Side-chain substitutions in a minibinder for sporulation protein YqfC

The target, YqfC from a Bacillota bacterium, possibly one domain of the protein: MQRGVRFGKKLAEFLEIPQDIVLDLPRLTMVGNIEITLENHRGIIEYLPERIRLALPQGELMVSGEELVLVSLAQEEVVIRGCIKRLELA

The starting binder, of 69 residues: SARLDRIIARWEVAKADLLDRGFVSSVTIERRPRRGSSDSDDDDDYEVVVVMVPTAGTFTLDLAELLNN

Predicted complex (target, then binder):
């Protein structure tokens, strides 16, 4: 896909990082039970106050809880806040 | 299968660390049949599922090593 190739090449050139390292390194950061950051996700599959599902390169992350909201969406990063009760990785 | 065993082994190390540091109250690591697969003994029809209950602190997981290989 032209967009995927241009995005990966552009980012790697800016950071001087090998493109295969930058493009497929999903990383999850959890802060207490109130905030999740997911880097290098593949999109949002489901978005409900009780459940947010995010695609990964191989699998998905499901966040279960209450009052869940997407509070930040950057090019390679999503931030979710709320009362987080469970994380499921599959 | 050796693939699933490697994934589970990596999660067992992460589970121990997360529990020891108090970041989670529980971590469950299971093999589960893939959605829509039959009752076969084929390991390719199975996936590893990990469920965590977070409590406190801040932690980061590099998922590439935990979800593939």
């Amino acid at each position: 896909m032209q967009r995927g190739v241009r995005f990966g090449k552009k980012l790697a050139e800016f950071l001087e990082i090998p493109q295969d390292i930058v493009l497929d390194l999903p990383r999850l950061t959890m802060v207490g039970n109130i905030e999740i950051t997911l880097e290098n996700h593949r999109g949002i599959i489901e978005y409900l106050p009780e459940r947010i599902r995010l695609a990964l390169p191989q699998g998905e992350l499901m966040v279960s809880g209450e009052e869940l909201v997407l509070v930040s969406l950057a090019q390679e990063e999503v931030v979710i806040r709320g009362c987080i009760k469970r994380l499921e990785l599959a | 299968s050796a693939r699933l065993d490697r994934i589970i082994a990596r999660w067992e190390v992460a589970k121990a660390d997360l529990l020891d540091r108090g970041f989670v109250s529980s971590v469950t690591i299971e093999r589960r049949p893939r959605r829509g697969s039959s009752d076969s003994d084929d390991d390719d029809d199975y996936e590893v599922v990990v469920v965590m209950v977070p409590t406190a602190g801040t932690f980061t997981l590099d998922l590439a090593e935990l979800l593939n290989n």

The site has two exposed strand edges. The binder's second strand pairs with the target's L87 and L89, and its third with the target's L28 and M30, while its second helix lies near the target's P26, L56 and Q58. All structures and binding outcomes here come from computation, not experiment. Substitutions are always in the binder, and each design is built on and compared with the best so far, called the working design.

The first design is W11A/N68R. W11, in the first helix, packs on the target's L89, and the loop residue N68 on its Q58. Under these substitutions, the interface is predicted to become much weaker. No reliable pose emerges. Losing tryptophan's large nonpolar surface is a plausible cause, though the arginine may contribute.

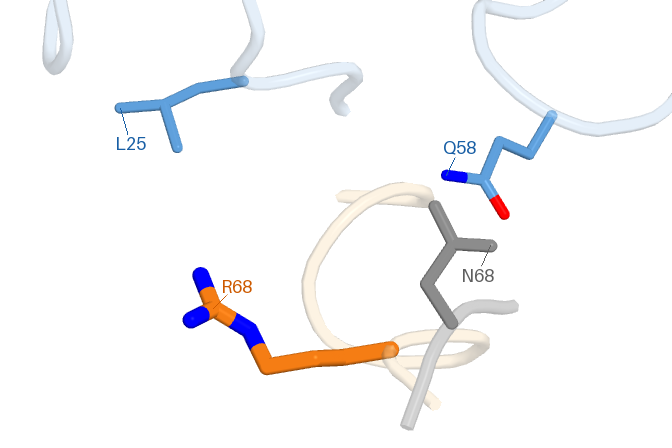
N68R laid onto the earlier pose near the target's L25 and Q58, with the old side chain gray, the new one orange and target residues blue. Here and below, any dashes link polar atoms that lie close in one sampled model; the discussion ignores those that don't recur across predictions.

L67S changes a second-helix leucine that only grazes the target's L56 and Q58. The model marks it as probably a worse binder. Its placement is uncertain, which suggests that even this lightly engaged position needs more than a small polar side chain.

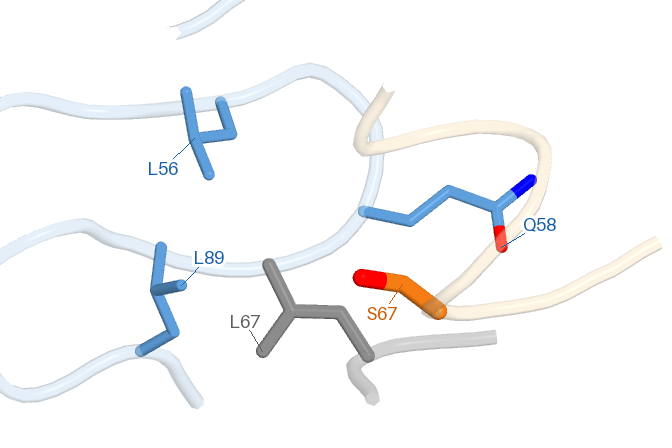
L67S with the target's L56, Q58 and L89.

In E47Q/T60I, the original E47 brushes the target's A90, while T60, in the third strand, packs on its R27 and hydrogen bonds to its T29. The pair yields a binder predicted to grip far less firmly. No dependable pose is found. Isoleucine lacks threonine's hydroxyl, a possible explanation, but the lost charge at 47 is not tested separately.

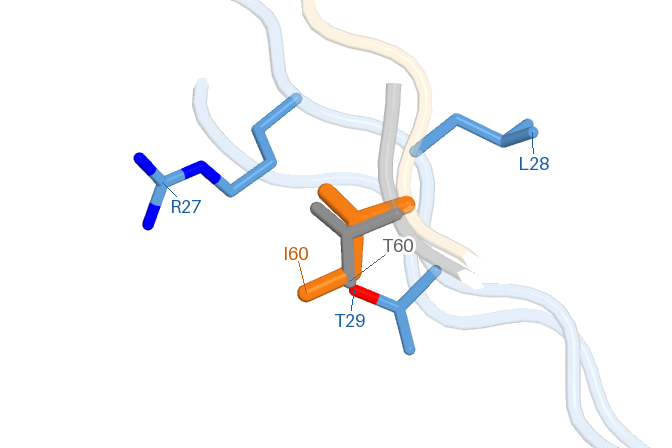
T60I laid onto the earlier pose by the target's R27, L28 and T29.

M52I/N68Y replaces the second-strand methionine that packs on the target's L87 and pairs with its backbone, along with the asparagine beside its Q58. Carrying both, the binder is expected to attach less firmly. Y68 packs on the target's P26, P57 and Q58 and hydrogen bonds to the Q58 backbone. I52 keeps its backbone bond but loses the packing, and the binder's P54 leaves the target's N33 and I84. These losses may outweigh the tyrosine's gains.

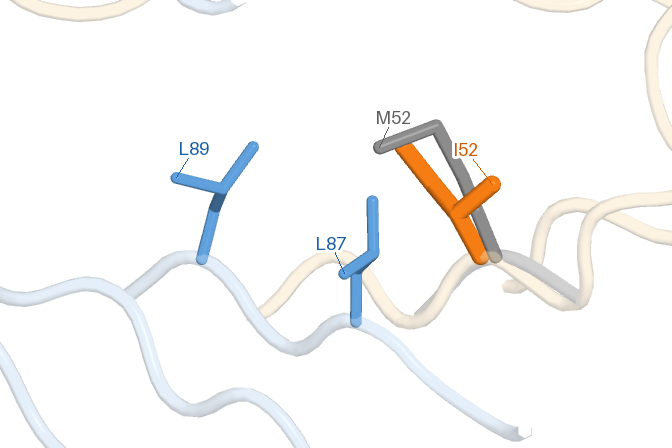
M52I beside the target's L87 and L89.

V53E/T55V alters two lightly engaged residues: V53, in the second strand near the target's K85 and R86, and T55, in a loop near its G32 and N33. Checked computationally, this looks like a large upgrade, and it becomes the working design. Both contacts remain light, so they explain little, and the binder's R35 even approaches the target's like-charged R53. Glutamate plausibly suits the positive K85 and R86, although the valine may share the credit.

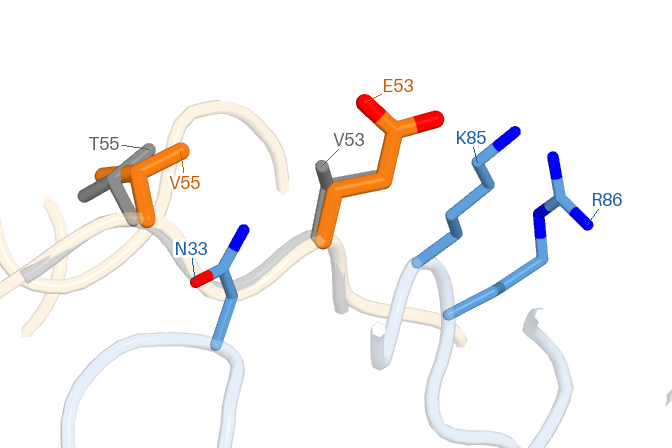
V53E/T55V with the target's N33, K85 and R86.

L63I changes a second-helix leucine that packs among the target's P26, L28, L56 and L89 and forms a backbone hydrogen bond with P26. The modelled interface becomes weaker. Isoleucine keeps everything except the contact with L89. It branches closer to the backbone, and so probably fills this hydrophobic pocket less well.

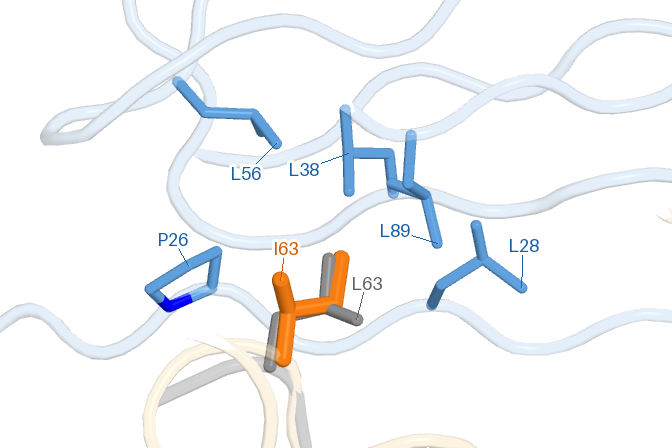
L63I among the target's P26, L28, L38, L56 and L89.

L63Q/N69F replaces the same pocket leucine and the terminal asparagine, which lightly touches the target's Q58. The prediction is of a much worse binder. The complex has no well-defined pose. A polar amide among nonpolar side chains is the likelier culprit, though F69 cannot be excluded.

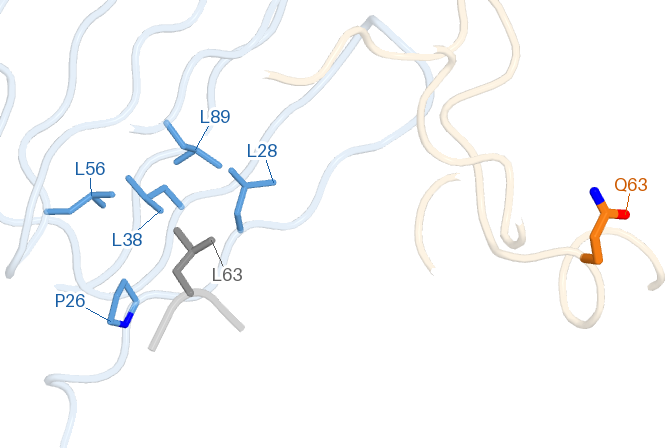
L63Q laid onto the earlier pose among the target's P26, L28, L38, L56 and L89.

F59H/L61M acts on the third strand, where F59 packs on the target's M30 and the two residues pair with the backbones of its M30 and L28. The result is a binder computed to grip much less firmly. It cannot be placed with confidence. Either the more polar histidine or the more flexible methionine could unsettle the strand pairing.

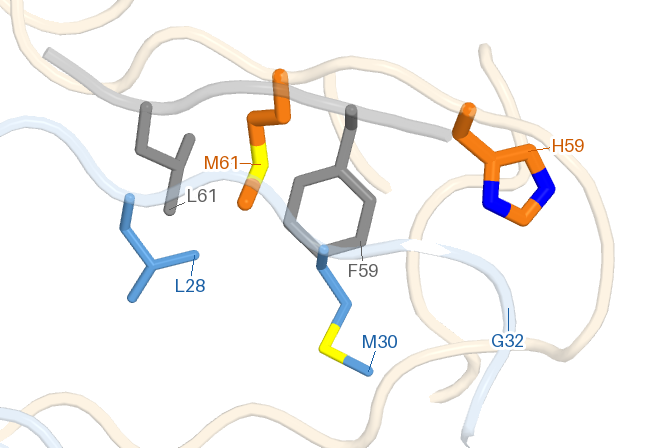
F59H/L61M laid onto the earlier pose by the target's L28, M30 and G32.

L67F returns to the leucine at the fringe of the target's P26, L56 and Q58. With it, the binder is expected to attach about as firmly as before, and L67 stays. The pose shifts, however, and F67 packs on the target's M30, G32 and N33. The ring seems to favor another arrangement, with no net benefit.

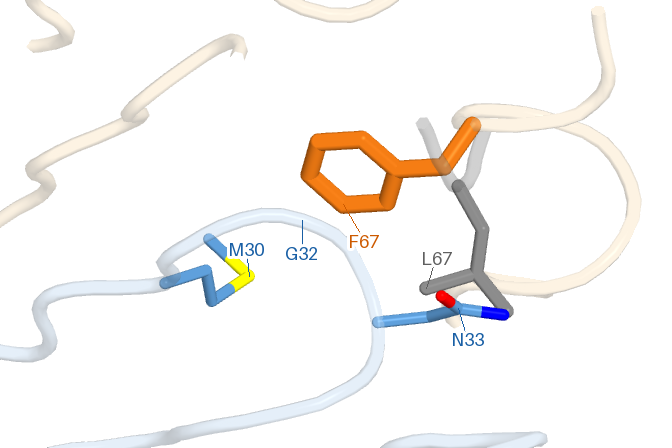
L67F, with the old binder laid onto the new pose, near the target's M30, G32 and N33.

L63K alters only the leucine seated among the target's P26, L28, L56 and L89. In the model, it looks like a severe downgrade. No trustworthy pose remains. Burying a charge is costly, and together with the isoleucine and glutamine results, this suggests that the pocket selects for both nonpolar character and shape.

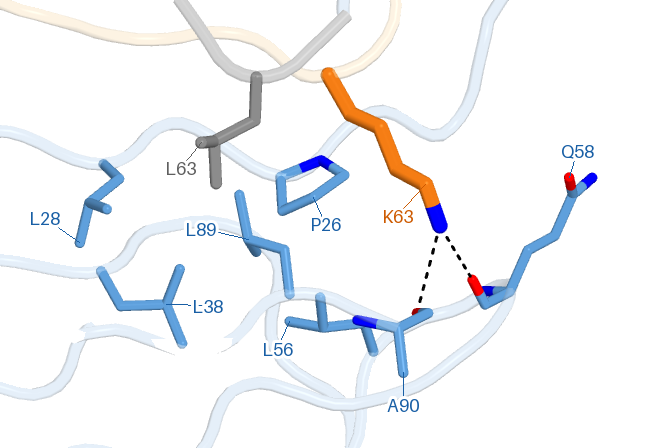
L63K with the target's P26, L28, L38, L56, Q58, L89 and A90.

L67M again replaces the leucine that skims the target's P26, L56 and Q58. Under this substitution, the predicted interface becomes stronger, and it joins the working design. M67 packs on the target's L56 and Q58, the binder's N68 regains Q58, and its R35 leaves the target's R53. A long, flexible, nonpolar chain apparently reaches a surface that serine cannot and that leucine and phenylalanine fit less well.

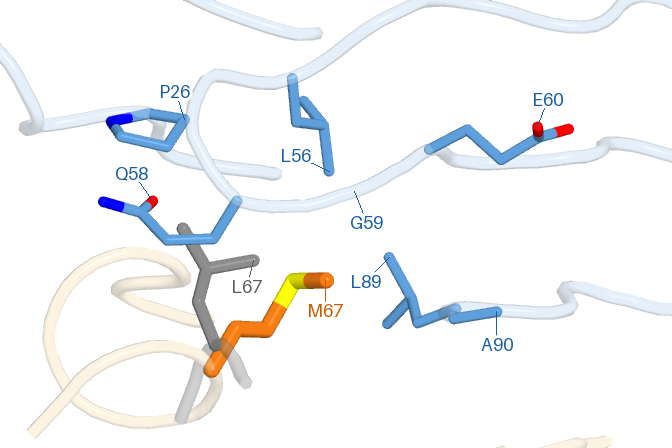
L67M with the target's P26, L56, Q58, G59, E60, L89 and A90.

E53R reverses the charge of the glutamate lying loosely beside the target's K85 and R86. It is predicted to make a far worse binder. No convincing pose is obtained. Repulsion from these two positive residues is the likely reason, consistent with glutamate having helped earlier.

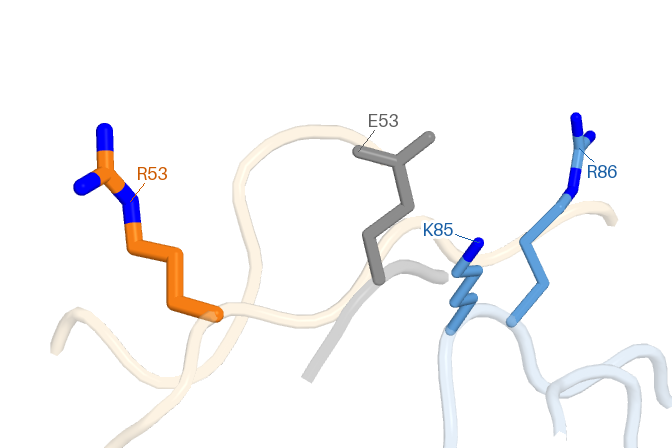
E53R laid onto the earlier pose beside the target's K85 and R86.

P33L changes a first-strand proline with no lasting target contact. It yields a binder whose computed grip is about equal, and it is not kept. L33 also stays off the target. The binder's P54 gains the target's N33 while its N68 loses Q58, apparently to little net effect.

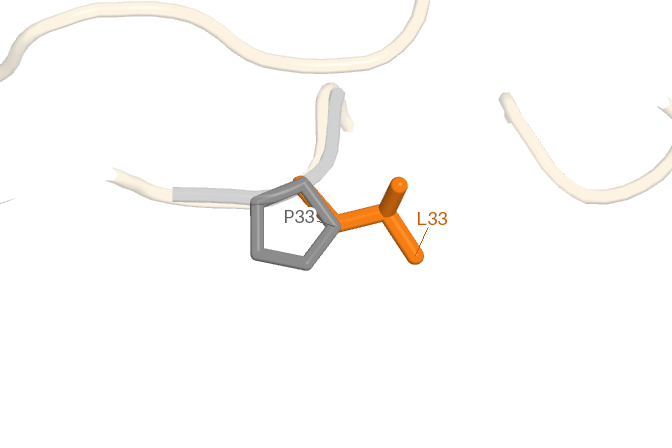
P33L, with no target residue close enough to draw.

In D62E/A64V, the original D62 forms a salt bridge from the third strand to the target's R27, and A64, in the second helix, packs on its L25. Carrying this pair, the binder is predicted to attach far less firmly. Its pose is unresolved. The longer glutamate may misplace the charge, or valine may crowd the target's loop.

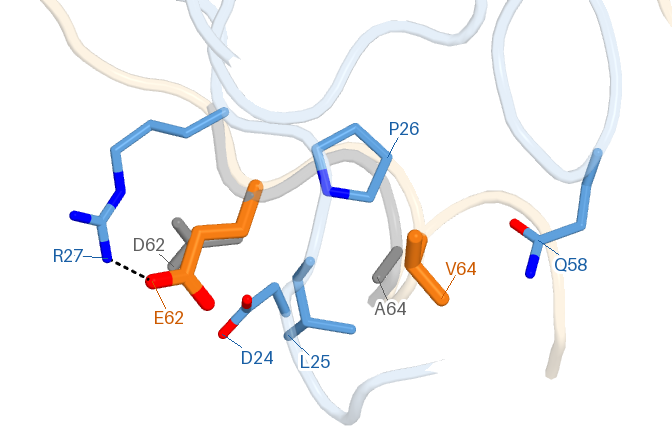
D62E/A64V with the target's D24, L25, P26, R27 and Q58.

P54V replaces the second-strand proline that rests on the target's M30. By computation, it looks like a major downgrade. Yet V54 packs on the target's M30, N33 and I84 through L87, and makes a backbone hydrogen bond with K85. These contacts do not explain the result; perhaps proline's rigidity holds the binder in a useful shape.

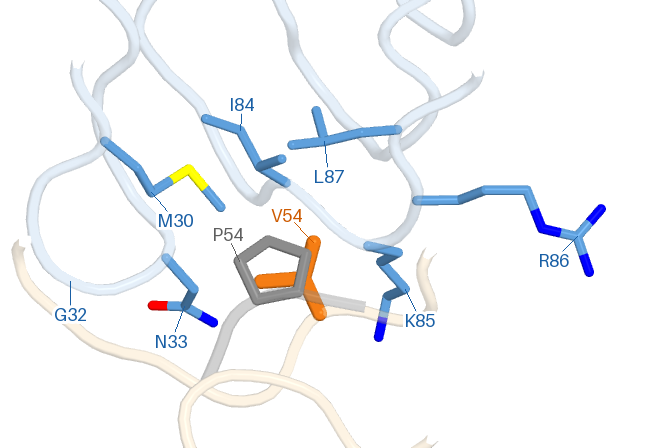
P54V with the target's M30, G32, N33, I84, K85, R86 and L87.

V50R/M52I changes the second-strand residues that pair with the target's L89 and L87, M52 also packing on L87. Under both, the interface is expected to become much weaker. The model settles on no clear pose. Arginine may be ill suited beside these leucines, and M52I has appeared in a weaker design before, but neither is tested alone.

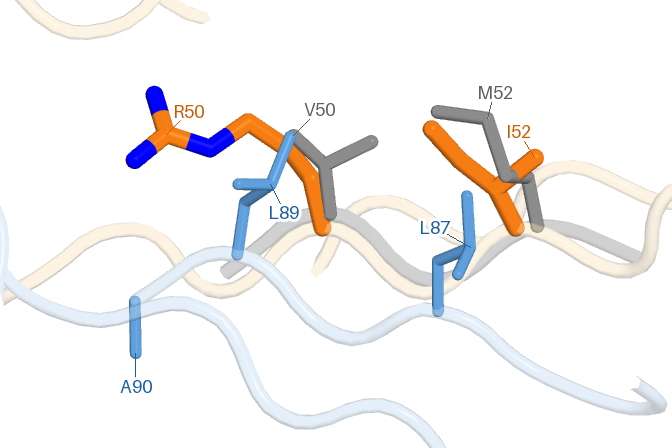
V50R/M52I by the target's L87, L89 and A90.

E30K reverses a first-strand charge that makes no persistent contact with the target. The model rates it a much worse binder. K30 makes no such contact either, but the pose shifts. Contacts offer no explanation, and a change in the binder's charge balance or fold is only a possibility.

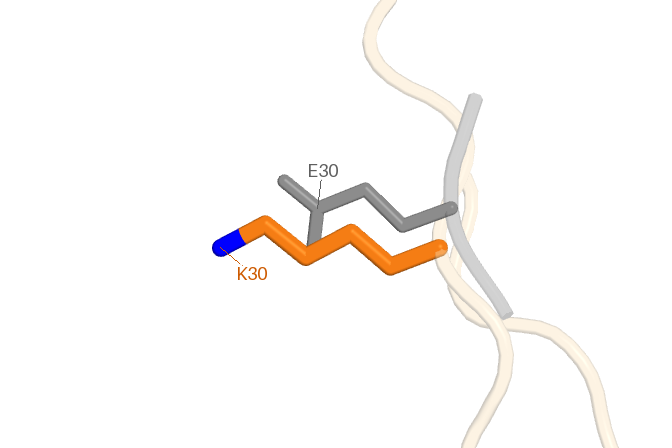
E30K, with the old binder laid onto the new pose and no target residue close enough to draw.

A64G/N68S shrinks the alanine against the target's L25 and the asparagine against its Q58. This yields a binder predicted to grip more firmly, and it becomes the working design. G64 forms a backbone hydrogen bond with the target's P26, while S68 only brushes Q58 and the binder's L63 loses the target's L56. Removing the methyl group may let the backbones approach, though serine's share is unknown.

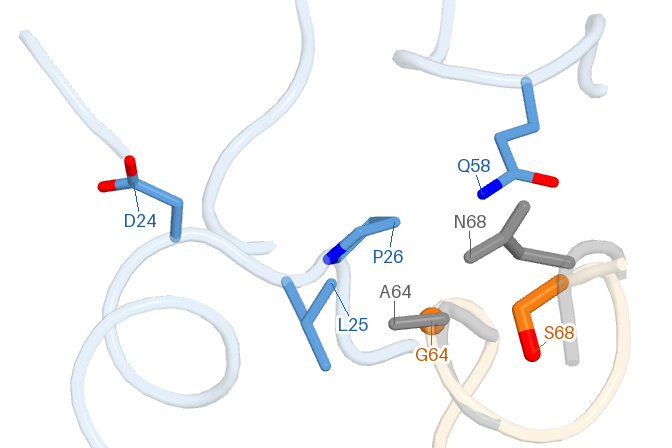
A64G/N68S with the target's D24, L25, P26 and Q58.

V13A/P33L changes residues in the first helix and first strand, neither in steady contact with the target. With both, the binder is expected to attach about as firmly, and neither is kept. The new side chains also stay clear of the interface, which probably explains their neutrality.

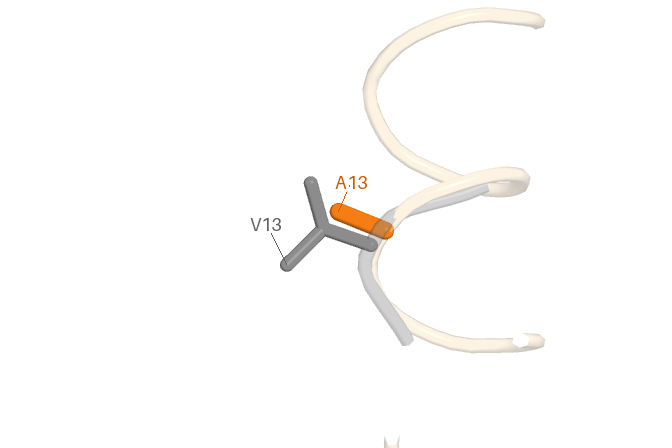
V13A, with no target residue close enough to draw.

The best design overall carries V53E/T55V/A64G/L67M/N68S. It is predicted to bind far better than the start, with a confidently modelled interface in which E53 forms a salt bridge with the target's R86.

Its sequence is: SARLDRIIARWEVAKADLLDRGFVSSVTIERRPRRGSSDSDDDDDYEVVVVMEPVAGTFTLDLGELMSN

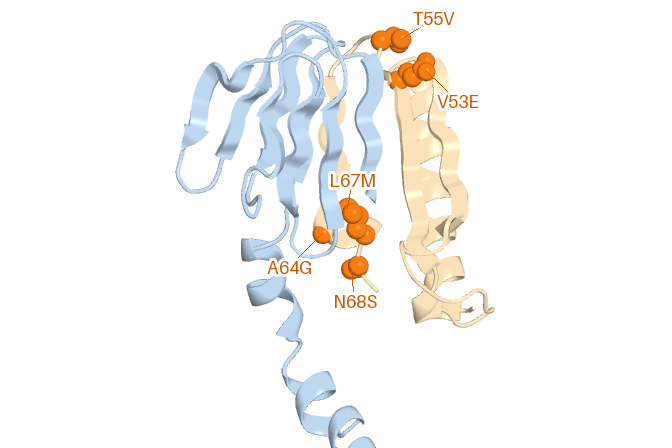
The whole final complex, with the target pale blue, the binder pale orange and side chains that differ from the start as orange spheres.

For this target, the predictions favor a binder that pairs with both strand edges, through binder positions 50 and 52 on one side and 59 and 61 on the other. They favor leucine at 63 in the pocket of the target's P26, L28 and L89, flexible methionine at 67 against its L56 and Q58, and proline at 54 on its M30. A negative side chain at 53 suits the target's K85 and R86. Valine at 55, glycine at 64 and serine at 68 are favored too, but only on the evidence of paired substitutions. With the same caution, it seems best to keep nonpolar W11, V50, M52, F59 and L61, along with T60's hydroxyl by the target's T29 and D62's charge by its R27.

The predictions disfavor polar, charged or beta-branched residues at 63, serine at 67, valine at 54, and positive charge at 53 or even at 30, away from the interface. Extra contacts alone do not ensure stronger predicted binding.